Designing a nanobody against a phage head-tail joining protein

The target is a phage head-tail joining protein: MRKNKYNPARFDKRIQILEYTKTSDGGGGYEEVLIPILNVWANIHPLHGRELYQAQQIQAQVSHKITIRYSNKVNRSHVVFFNDKYYNIQYIVNVNEANKTLELHVLERQ

The starting nanobody, numbered sequentially rather than by an antibody scheme, is: QVQLVESGGGLVQAEGSLRLSCLVSGDVDGLHFVGWYRQAPGKQREFVARIISTGKINYADSVRGRFTISKDNSKKTLYLQMGSLQPEDTAVYYCRLLYMGDYWGQGTQVTVSS

The predicted pose of the binder on its target:
Amino acid sequence: MRKNKYNPARFDKRIQILEYTKTSDGGGGYEEVLIPILNVWANIHPLHGRELYQAQQIQAQVSHKITIRYSNKVNRSHVVFFNDKYYNIQYIVNVNEANKTLELHVLERQ
Amino acid sequence: QVQLVESGGGLVQAEGSLRLSCLVSGDVDGLHFVGWYRQAPGKQREFVARIISTGKINYADSVRGRFTISKDNSKKTLYLQMGSLQPEDTAVYYCRLLYMGDYWGQGTQVTVSS
């Protein structure tokens, strides 16, 4: 049994960053679809209990905090995909503006 | 590295049925945009059916009510159940995946005899 609690690999979930893309609908029109643009390692933290209550008190519609290494390719128009679920990005925090870590504050689609 | 392989084509009489399969291999996680297209001799490739990321399904008018698209994410497989086949459905059928790139299979021939 592995007991290495000091392992820095806390980003142990593989997620996809999806982008809305227009494509032909086959009938002369277009529709928006989600297409992956990045695969990244992430920490995924569901909000519950006190954290969820505090988010609701400020009217933040956030169900999860997803943390990734800094990337200049991720923005609020993107969608996160993990474990057959989609998450809308509500806001992004560049931790300490240091360009090291991004926190994606997301809401799970139902 | 991503490959799409169609199967299930063949010769069938009019009013018959066929089921096409498309196996997606490689480093793919999630079938967010998948579809079937076809190309008859002397014609441009045309849309048949697709499933998009929301689960929405679209069909070309010419196949609506006769064809059914479905997928199995765990098996990375896309299906097309074709019923009430007519000679006009004769074509090479291609599966398509949008995933970091635009991938197409090599096609499977469907021939419907009168």

Every complex described here is a computed model, and every binding outcome is a prediction drawn from those models rather than a measurement.

What happens when the nanobody takes on Gly30Leu, Ile52Leu, Asn58Asp and Arg96Phe? The predicted effect is negative. These replacements span all three binding loops, adding hydrophobic bulk to CDR1 and CDR3 and a negative charge to CDR2. Neither the starting sequence nor the mutant can be placed reliably on the target, so no contacts explain the result.

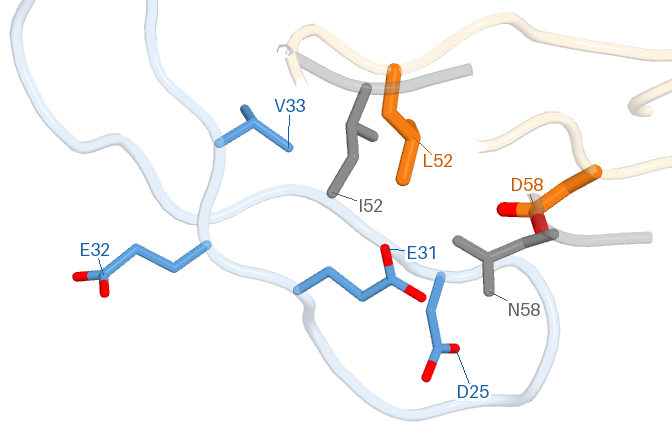
Ile52Leu and Asn58Asp near target Asp25, Glu31, Glu32 and Val33, with old side chains in gray, new ones in orange and target residues in blue. Throughout, dashed lines are the polar contacts of just the one model drawn; a bond that most other predictions lack is treated as absent in the text.

How does the starting sequence respond to Arg50Gln and Ser53Ile in CDR2, with Tyr99Ser and Met100Ala in CDR3? Predicted affinity is lower. The mutant gives up a positive charge and trims two large CDR3 side chains. Its position on the target is again uncertain, which leaves the cause open.

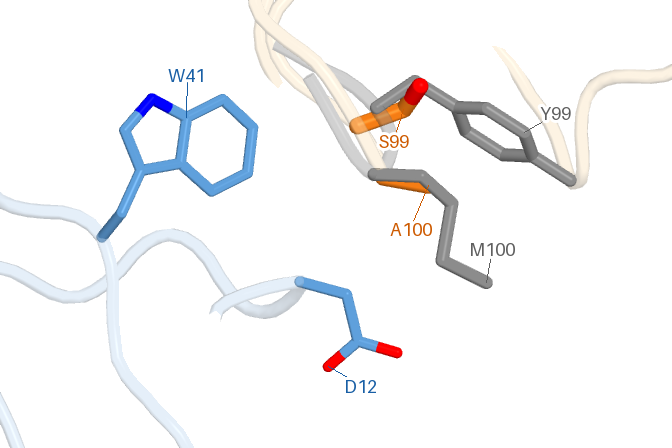
Met100Ala and Tyr99Ser with target Asp12 and Trp41, the earlier binder laid onto the mutant's pose.

What about Asp29Gln and Gly30Leu in CDR1, together with Arg96Asn and Tyr99Phe in CDR3? This set is expected to hurt. It removes two charges and a tyrosine hydroxyl and fills out a glycine, but there is no dependable interface to inspect before or after. The starting design remains the parent sequence, the best so far and the one on which the next mutant is built.

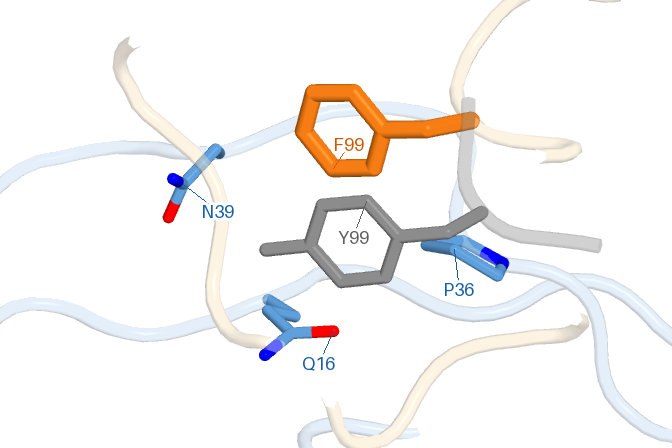
Tyr99Phe with target Gln16, Pro36 and Asn39.

What do two small polar replacements, Asp29Ser and Tyr99Thr, do? Their predicted effect is positive. The nanobody now settles into a defined position, where Ser29 in CDR1 hydrogen bonds to and rests against target Gln16, and Thr99 in CDR3 lies against target Pro36. Shedding a charge or a bulky ring may let the loops approach these strands, though the two contributions cannot be separated. This mutant becomes the parent sequence.

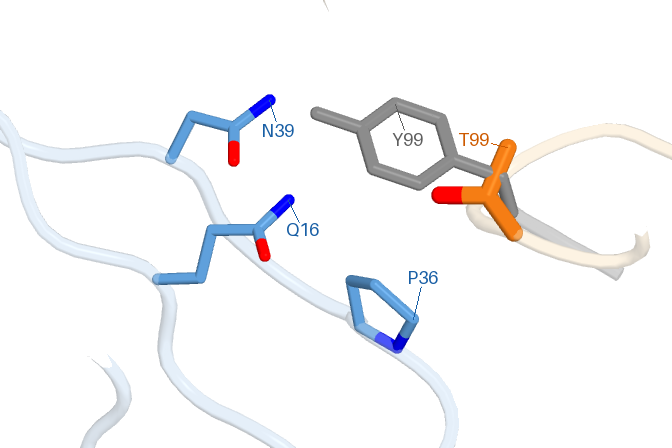
Tyr99Thr beside target Gln16, Pro36 and Asn39.

How does Phe33Glu in CDR1 fare on its own? Predicted affinity is much lower. In the parent sequence, the Phe33 ring sits against target Thr23 and Val33, whereas the mutant has no trustworthy placement. The likely reason is that glutamate is costly to strip of water and makes a poor substitute for a ring on this largely nonpolar patch.

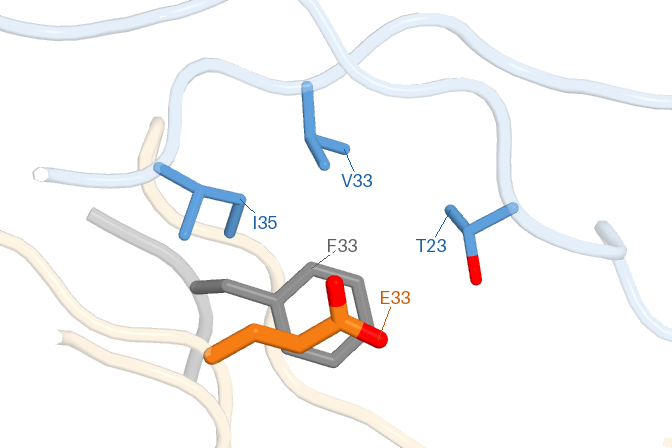
Phe33Glu with target Thr23, Val33 and Ile35.

What follows from Ser29Val and Leu31Pro in CDR1, combined with Lys56Tyr and Asn58Lys in CDR2? Together they are expected to help. Leu31 had no lasting contact, but Pro31 nestles against target Leu18, Phe81 and Tyr86, a hydrophobic cluster well suited to its compact ring. Val29 holds target Gln16 through a backbone hydrogen bond, without the packing that serine supplied. Tyr56 gives up the salt bridge from Lys56 to target Glu31 and finds no steady partner. Lys58 leans on target Asp25, where Asn58 only grazed Asp25 and Glu31.

The whole nanobody also shifts. Its framework residue Phe47 meets target Asp25, while its His32 loses a hydrogen bond to target Gln16 and contact with target Leu18 and Pro36. The proline's new contacts are a plausible source of the gain, but no single replacement can be credited. All four pass into the parent sequence.

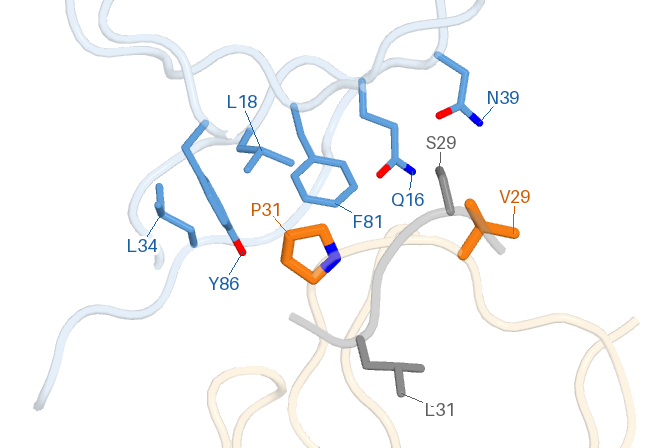
Leu31Pro and Ser29Val with target Gln16, Leu18, Phe81 and Tyr86.

What is the effect of Thr99Phe in CDR3? Predicted affinity is much higher. In the shifted pose, Thr99 only brushes target Ile35 and Pro36, whereas Phe99 packs against Pro36, and aromatic rings are generally good partners for proline. Next door, the nanobody's Met100 gains a backbone-to-backbone hydrogen bond with target Pro36 and a contact with target Asn39. Farther off, its Lys58 forms a salt bridge with target Glu31, although its Phe47 leaves target Asp25. One replacement seems to seat the whole interface better, and it is carried forward.

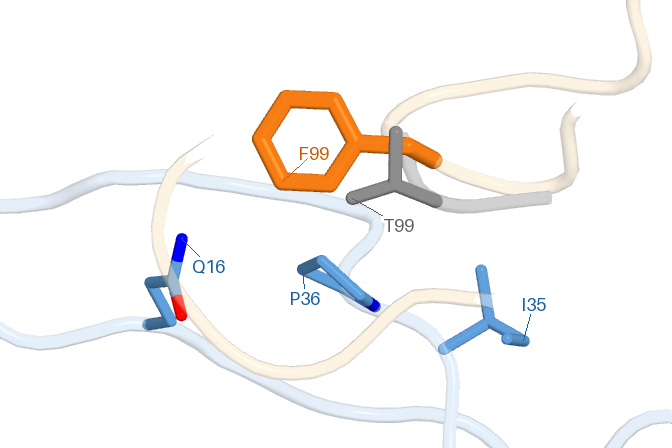
Thr99Phe with target Gln16, Ile35 and Pro36.

What if Pro31Phe, His32Asn, Lys58Asn and Met100Phe arrive together? The predicted effect is strongly negative, and the mutant has no clear binding position. His32 only skims target Ile35 in the parent sequence, but the other three have substantial roles. Pro31 occupies the hydrophobic cluster, Lys58 pairs with target Glu31, and Met100 lies along target Pro36, Ile37, Leu38 and Asn39. Bulky rings may fit poorly where a compact proline and a flexible methionine sit, and the lost charge may add to the cost.

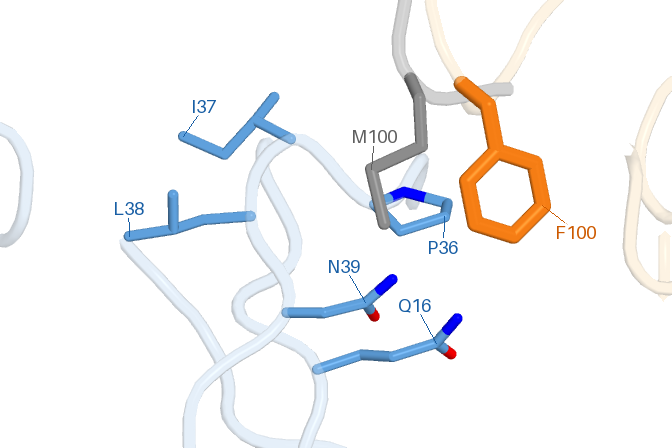
Met100Phe, laid onto the parent sequence's pose, with target Gln16 and Pro36 through Asn39.

How about Gly30Asn in CDR1, with Leu98Ile, Phe99Leu and Gly101Asp in CDR3? These replacements are expected to hurt. The nanobody adopts a different pose, in which Leu99 makes a backbone hydrogen bond to target Gln16 in place of the ring's contact with target Pro36. Ile98 reaches target Pro36 as well as Ile35, the partner of Leu98. Position 30 trades faint contact with target Gln16 and Phe81 for equally faint contact with Asp84, and position 101 still only grazes target Pro36. Losing the aromatic ring may contribute, but this mutant does not isolate it.

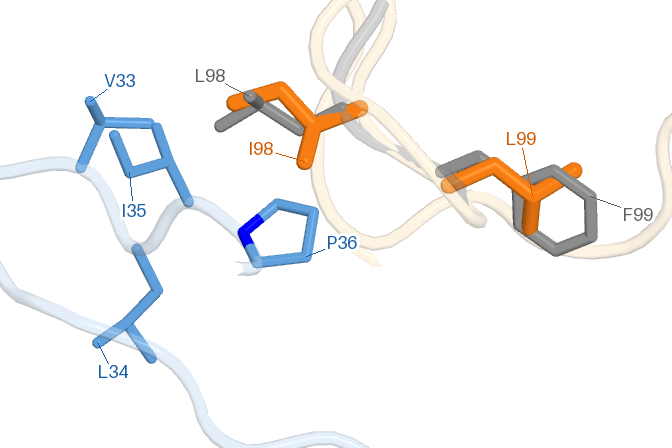
Leu98Ile and Phe99Leu with target Val33 through Pro36, the earlier binder laid onto the mutant's pose.

Where do Pro31Phe, Phe33Tyr, Lys58Asp and Leu98Ile lead? Predicted affinity is far lower. The parent sequence uses these positions to engage the target's hydrophobic cluster, Thr23, Glu31 and Ile35, respectively, and the mutant cannot be positioned with confidence. Asp58 would put a negative charge near target Glu31, turning attraction into repulsion, and Phe31 might crowd the cluster. The subtler replacements at 33 and 98 could also play a part.

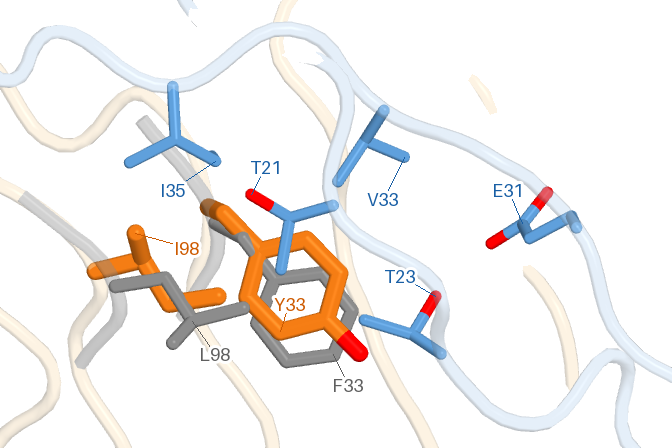
Leu98Ile and Phe33Tyr, laid onto the parent sequence's pose, with target Thr21, Thr23, Glu31, Val33 and Ile35.

What does Val29Ser do by itself? Predicted affinity is essentially unchanged. Valine and serine both make the backbone hydrogen bond to target Gln16. A bond made through the main chain asks little of the side chain, which probably explains why this CDR1 position accepts either small residue. The parent sequence keeps Val29.

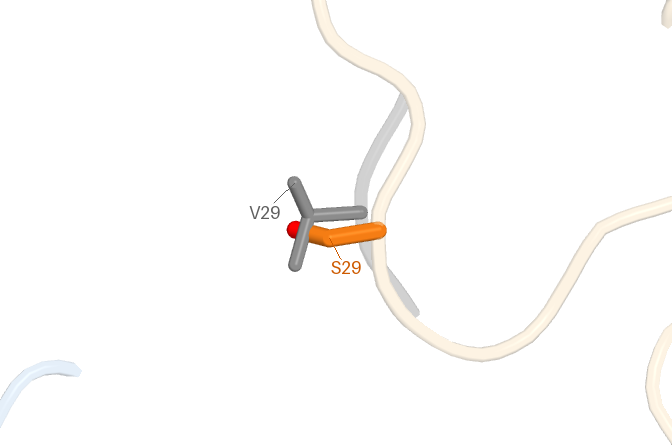
Val29Ser, with no target residue near enough to draw.

What comes of Gly30His, Arg50Tyr, Leu98Tyr and Gly101Ile? They are expected to hurt badly. In the parent sequence, Arg50 in CDR2 forms a salt bridge with target Glu31, Leu98 rests on target Ile35, and the two glycines lie at the fringe of contact. The mutant finds no convincing pose. Tyrosine cannot supply arginine's charge, and added bulk at the other three sites may obstruct the fit or reshape the loops.

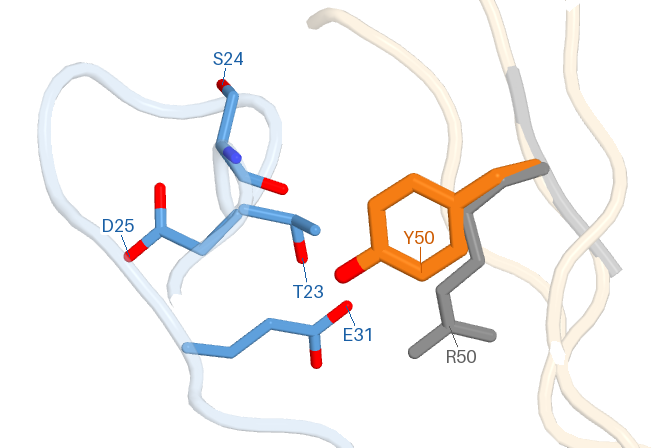
Arg50Tyr, laid onto the parent sequence's pose, with target Thr23, Ser24, Asp25 and Glu31.

How do Val29Ile and Pro31Val in CDR1 behave alongside Arg50Gln and Ile52Leu in CDR2? The predicted effect is sharply negative, and the binding position becomes uncertain. Position 29 binds through its backbone and Ile52 hardly reaches target Val33, so suspicion falls more naturally on the other two. Valine is hydrophobic but lacks proline's grip on loop shape, and neutral glutamine cannot reproduce the salt bridge to target Glu31. Neither explanation is tested alone.

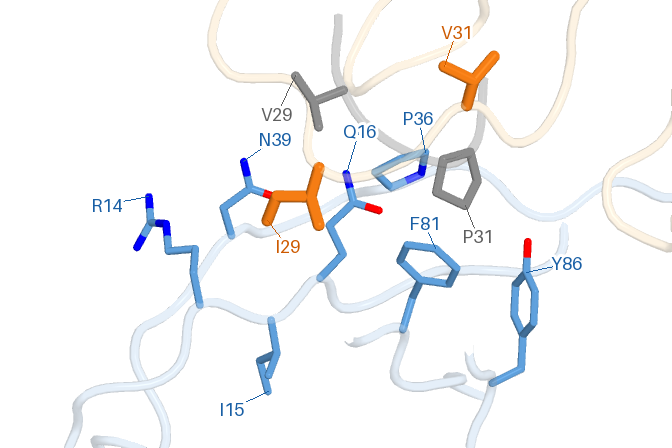
Pro31Val and Val29Ile with target residues including Gln16, Phe81 and Tyr86.

What happens when Val29Ser is paired with Lys58Asn? Predicted affinity is much lower. Ser29 retains the backbone hydrogen bond to target Gln16, while Asn58 exchanges lysine's salt bridge with target Glu31 for a hydrogen bond to the backbone of target Asp25. Because Val29Ser alone makes little difference, the loss points to position 58. A neutral hydrogen bond apparently cannot stand in for a positive charge beside this acidic part of the target.

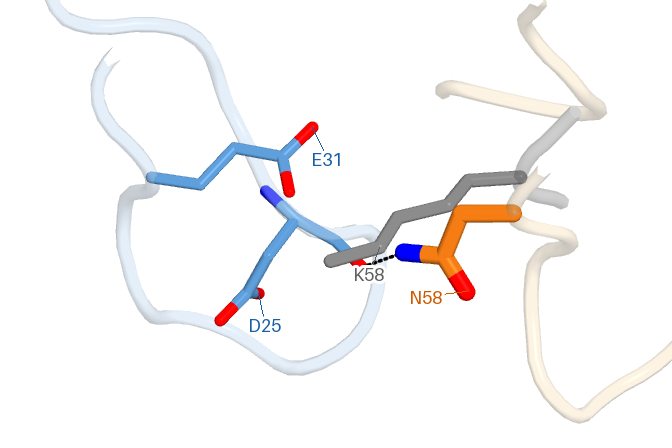
Lys58Asn with target Asp25 and Glu31.

And Lys58His in CDR2 with Met100Val in CDR3? This pair is expected to hurt a great deal, and the mutant's contacts cannot be assigned reliably. Histidine is shorter than lysine and mostly uncharged at neutral pH, making it a weaker partner for target Glu31. Short, branched valine probably cannot cover the target from Pro36 to Asn39 as methionine does. Either replacement, or both, could be responsible.

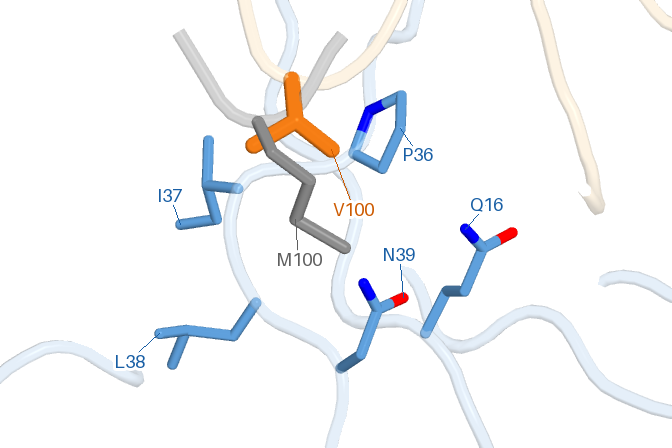
Met100Val with target Gln16 and Pro36 through Asn39.

What does Tyr56Lys, which restores the original CDR2 residue, bring? The predicted effect is about neutral. Neither side chain holds a steady contact, so lysine does not recover its earlier salt bridge with target Glu31, perhaps because the nanobody's Arg50 and Lys58 now occupy that partner. Elsewhere, its Phe33 gains contact with target Val33 and its Phe47 with target Asp25, without a clear benefit. Tyr56 stays in the parent sequence.

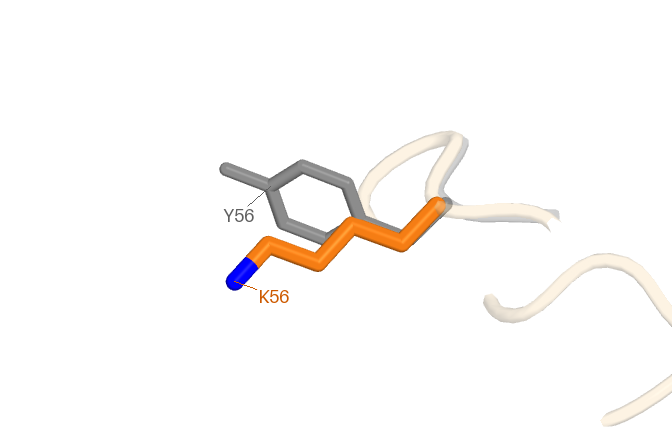
Tyr56Lys, with no target residue within drawing distance.

How does CDR1 respond to Gly30Pro? Predicted affinity is far lower, and the nanobody no longer has a well-defined place on the target. Gly30 makes only glancing contact with target Gln16 and Phe81, so lost contacts hardly account for this. Backbone geometry is the likelier cause. Glycine can adopt angles that proline cannot, and a second proline directly before Pro31 may pull the loop away from the hydrophobic cluster.

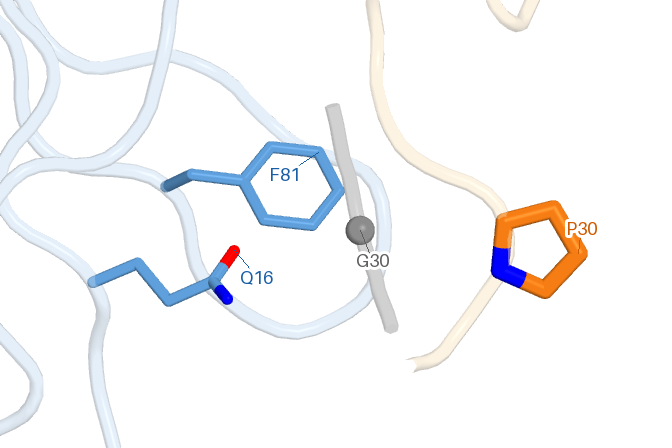
Gly30Pro, laid onto the parent sequence's pose, with target Gln16 and Phe81.

What is the result of Arg50Lys in CDR2 with Phe99Gln in CDR3? The predicted effect is strongly negative, with no reliable pose for the mutant. Lysine keeps the positive charge but has less reach and fewer ways to hydrogen bond with target Glu31. Glutamine puts a polar amide where an aromatic ring lay against target Pro36. The earlier gain from Thr99Phe makes the ring a reasonable suspect, though arginine itself may matter too.

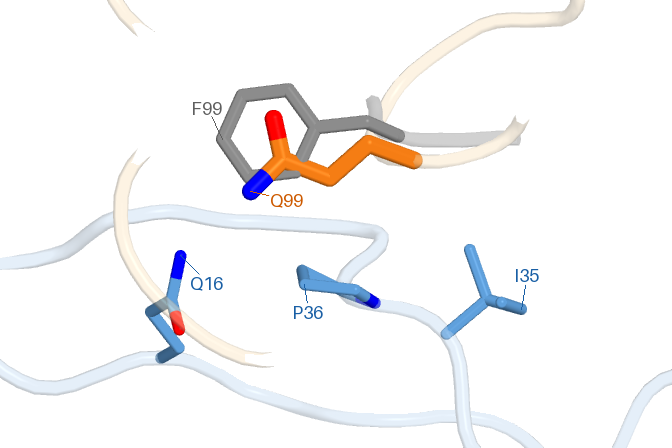
Phe99Gln with target Gln16, Ile35 and Pro36.

The best design overall is the parent sequence established by Thr99Phe: QVQLVESGGGLVQAEGSLRLSCLVSGDVVGPHFVGWYRQAPGKQREFVARIISTGYIKYADSVRGRFTISKDNSKKTLYLQMGSLQPEDTAVYYCRLLFMGDYWGQGTQVTVSS

It differs from the start by Asp29Val, Leu31Pro, Lys56Tyr, Asn58Lys and Tyr99Phe. Its predicted affinity is much higher than the starting nanobody's, and its interface is modeled with confidence.

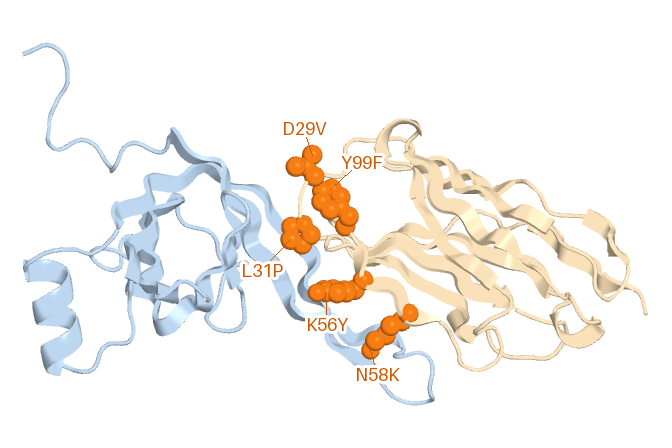
The whole final complex, with the target in pale blue, the nanobody in pale orange and side chains that differ from the start as orange spheres.

The predictions favor a binder that covers the nonpolar patches on this target's strands and brings positive charge to its Glu31. In CDR1, that means a compact Pro31 against target Leu18, Phe81 and Tyr86, and an aromatic Phe33 against target Thr23. In CDR3, it means a hydrophobic Leu98 on target Ile35, an aromatic Phe99 on target Pro36, and a long, flexible Met100 along target Pro36 to Asn39, with a hydrogen bond between the two backbones. In CDR2, Arg50 and Lys58 both pair with target Glu31, while framework Phe47 rests on target Ser24 and Gly26. The evidence is most direct for Phe33, Lys58 and Phe99. Even so, context appears to count, since Phe99 also occurs in an early mutant whose predicted effect is negative.

The models leave some freedom at nanobody position 29, where serine and valine perform alike, and at 56, where lysine and tyrosine do. They argue against a negative charge at 33, a proline at 30 and loss of the positive charge at 58. Every mutant that replaces Pro31, Arg50, Leu98 or Met100 also has lower predicted affinity, though always alongside other replacements, so keeping those residues is the cautious choice.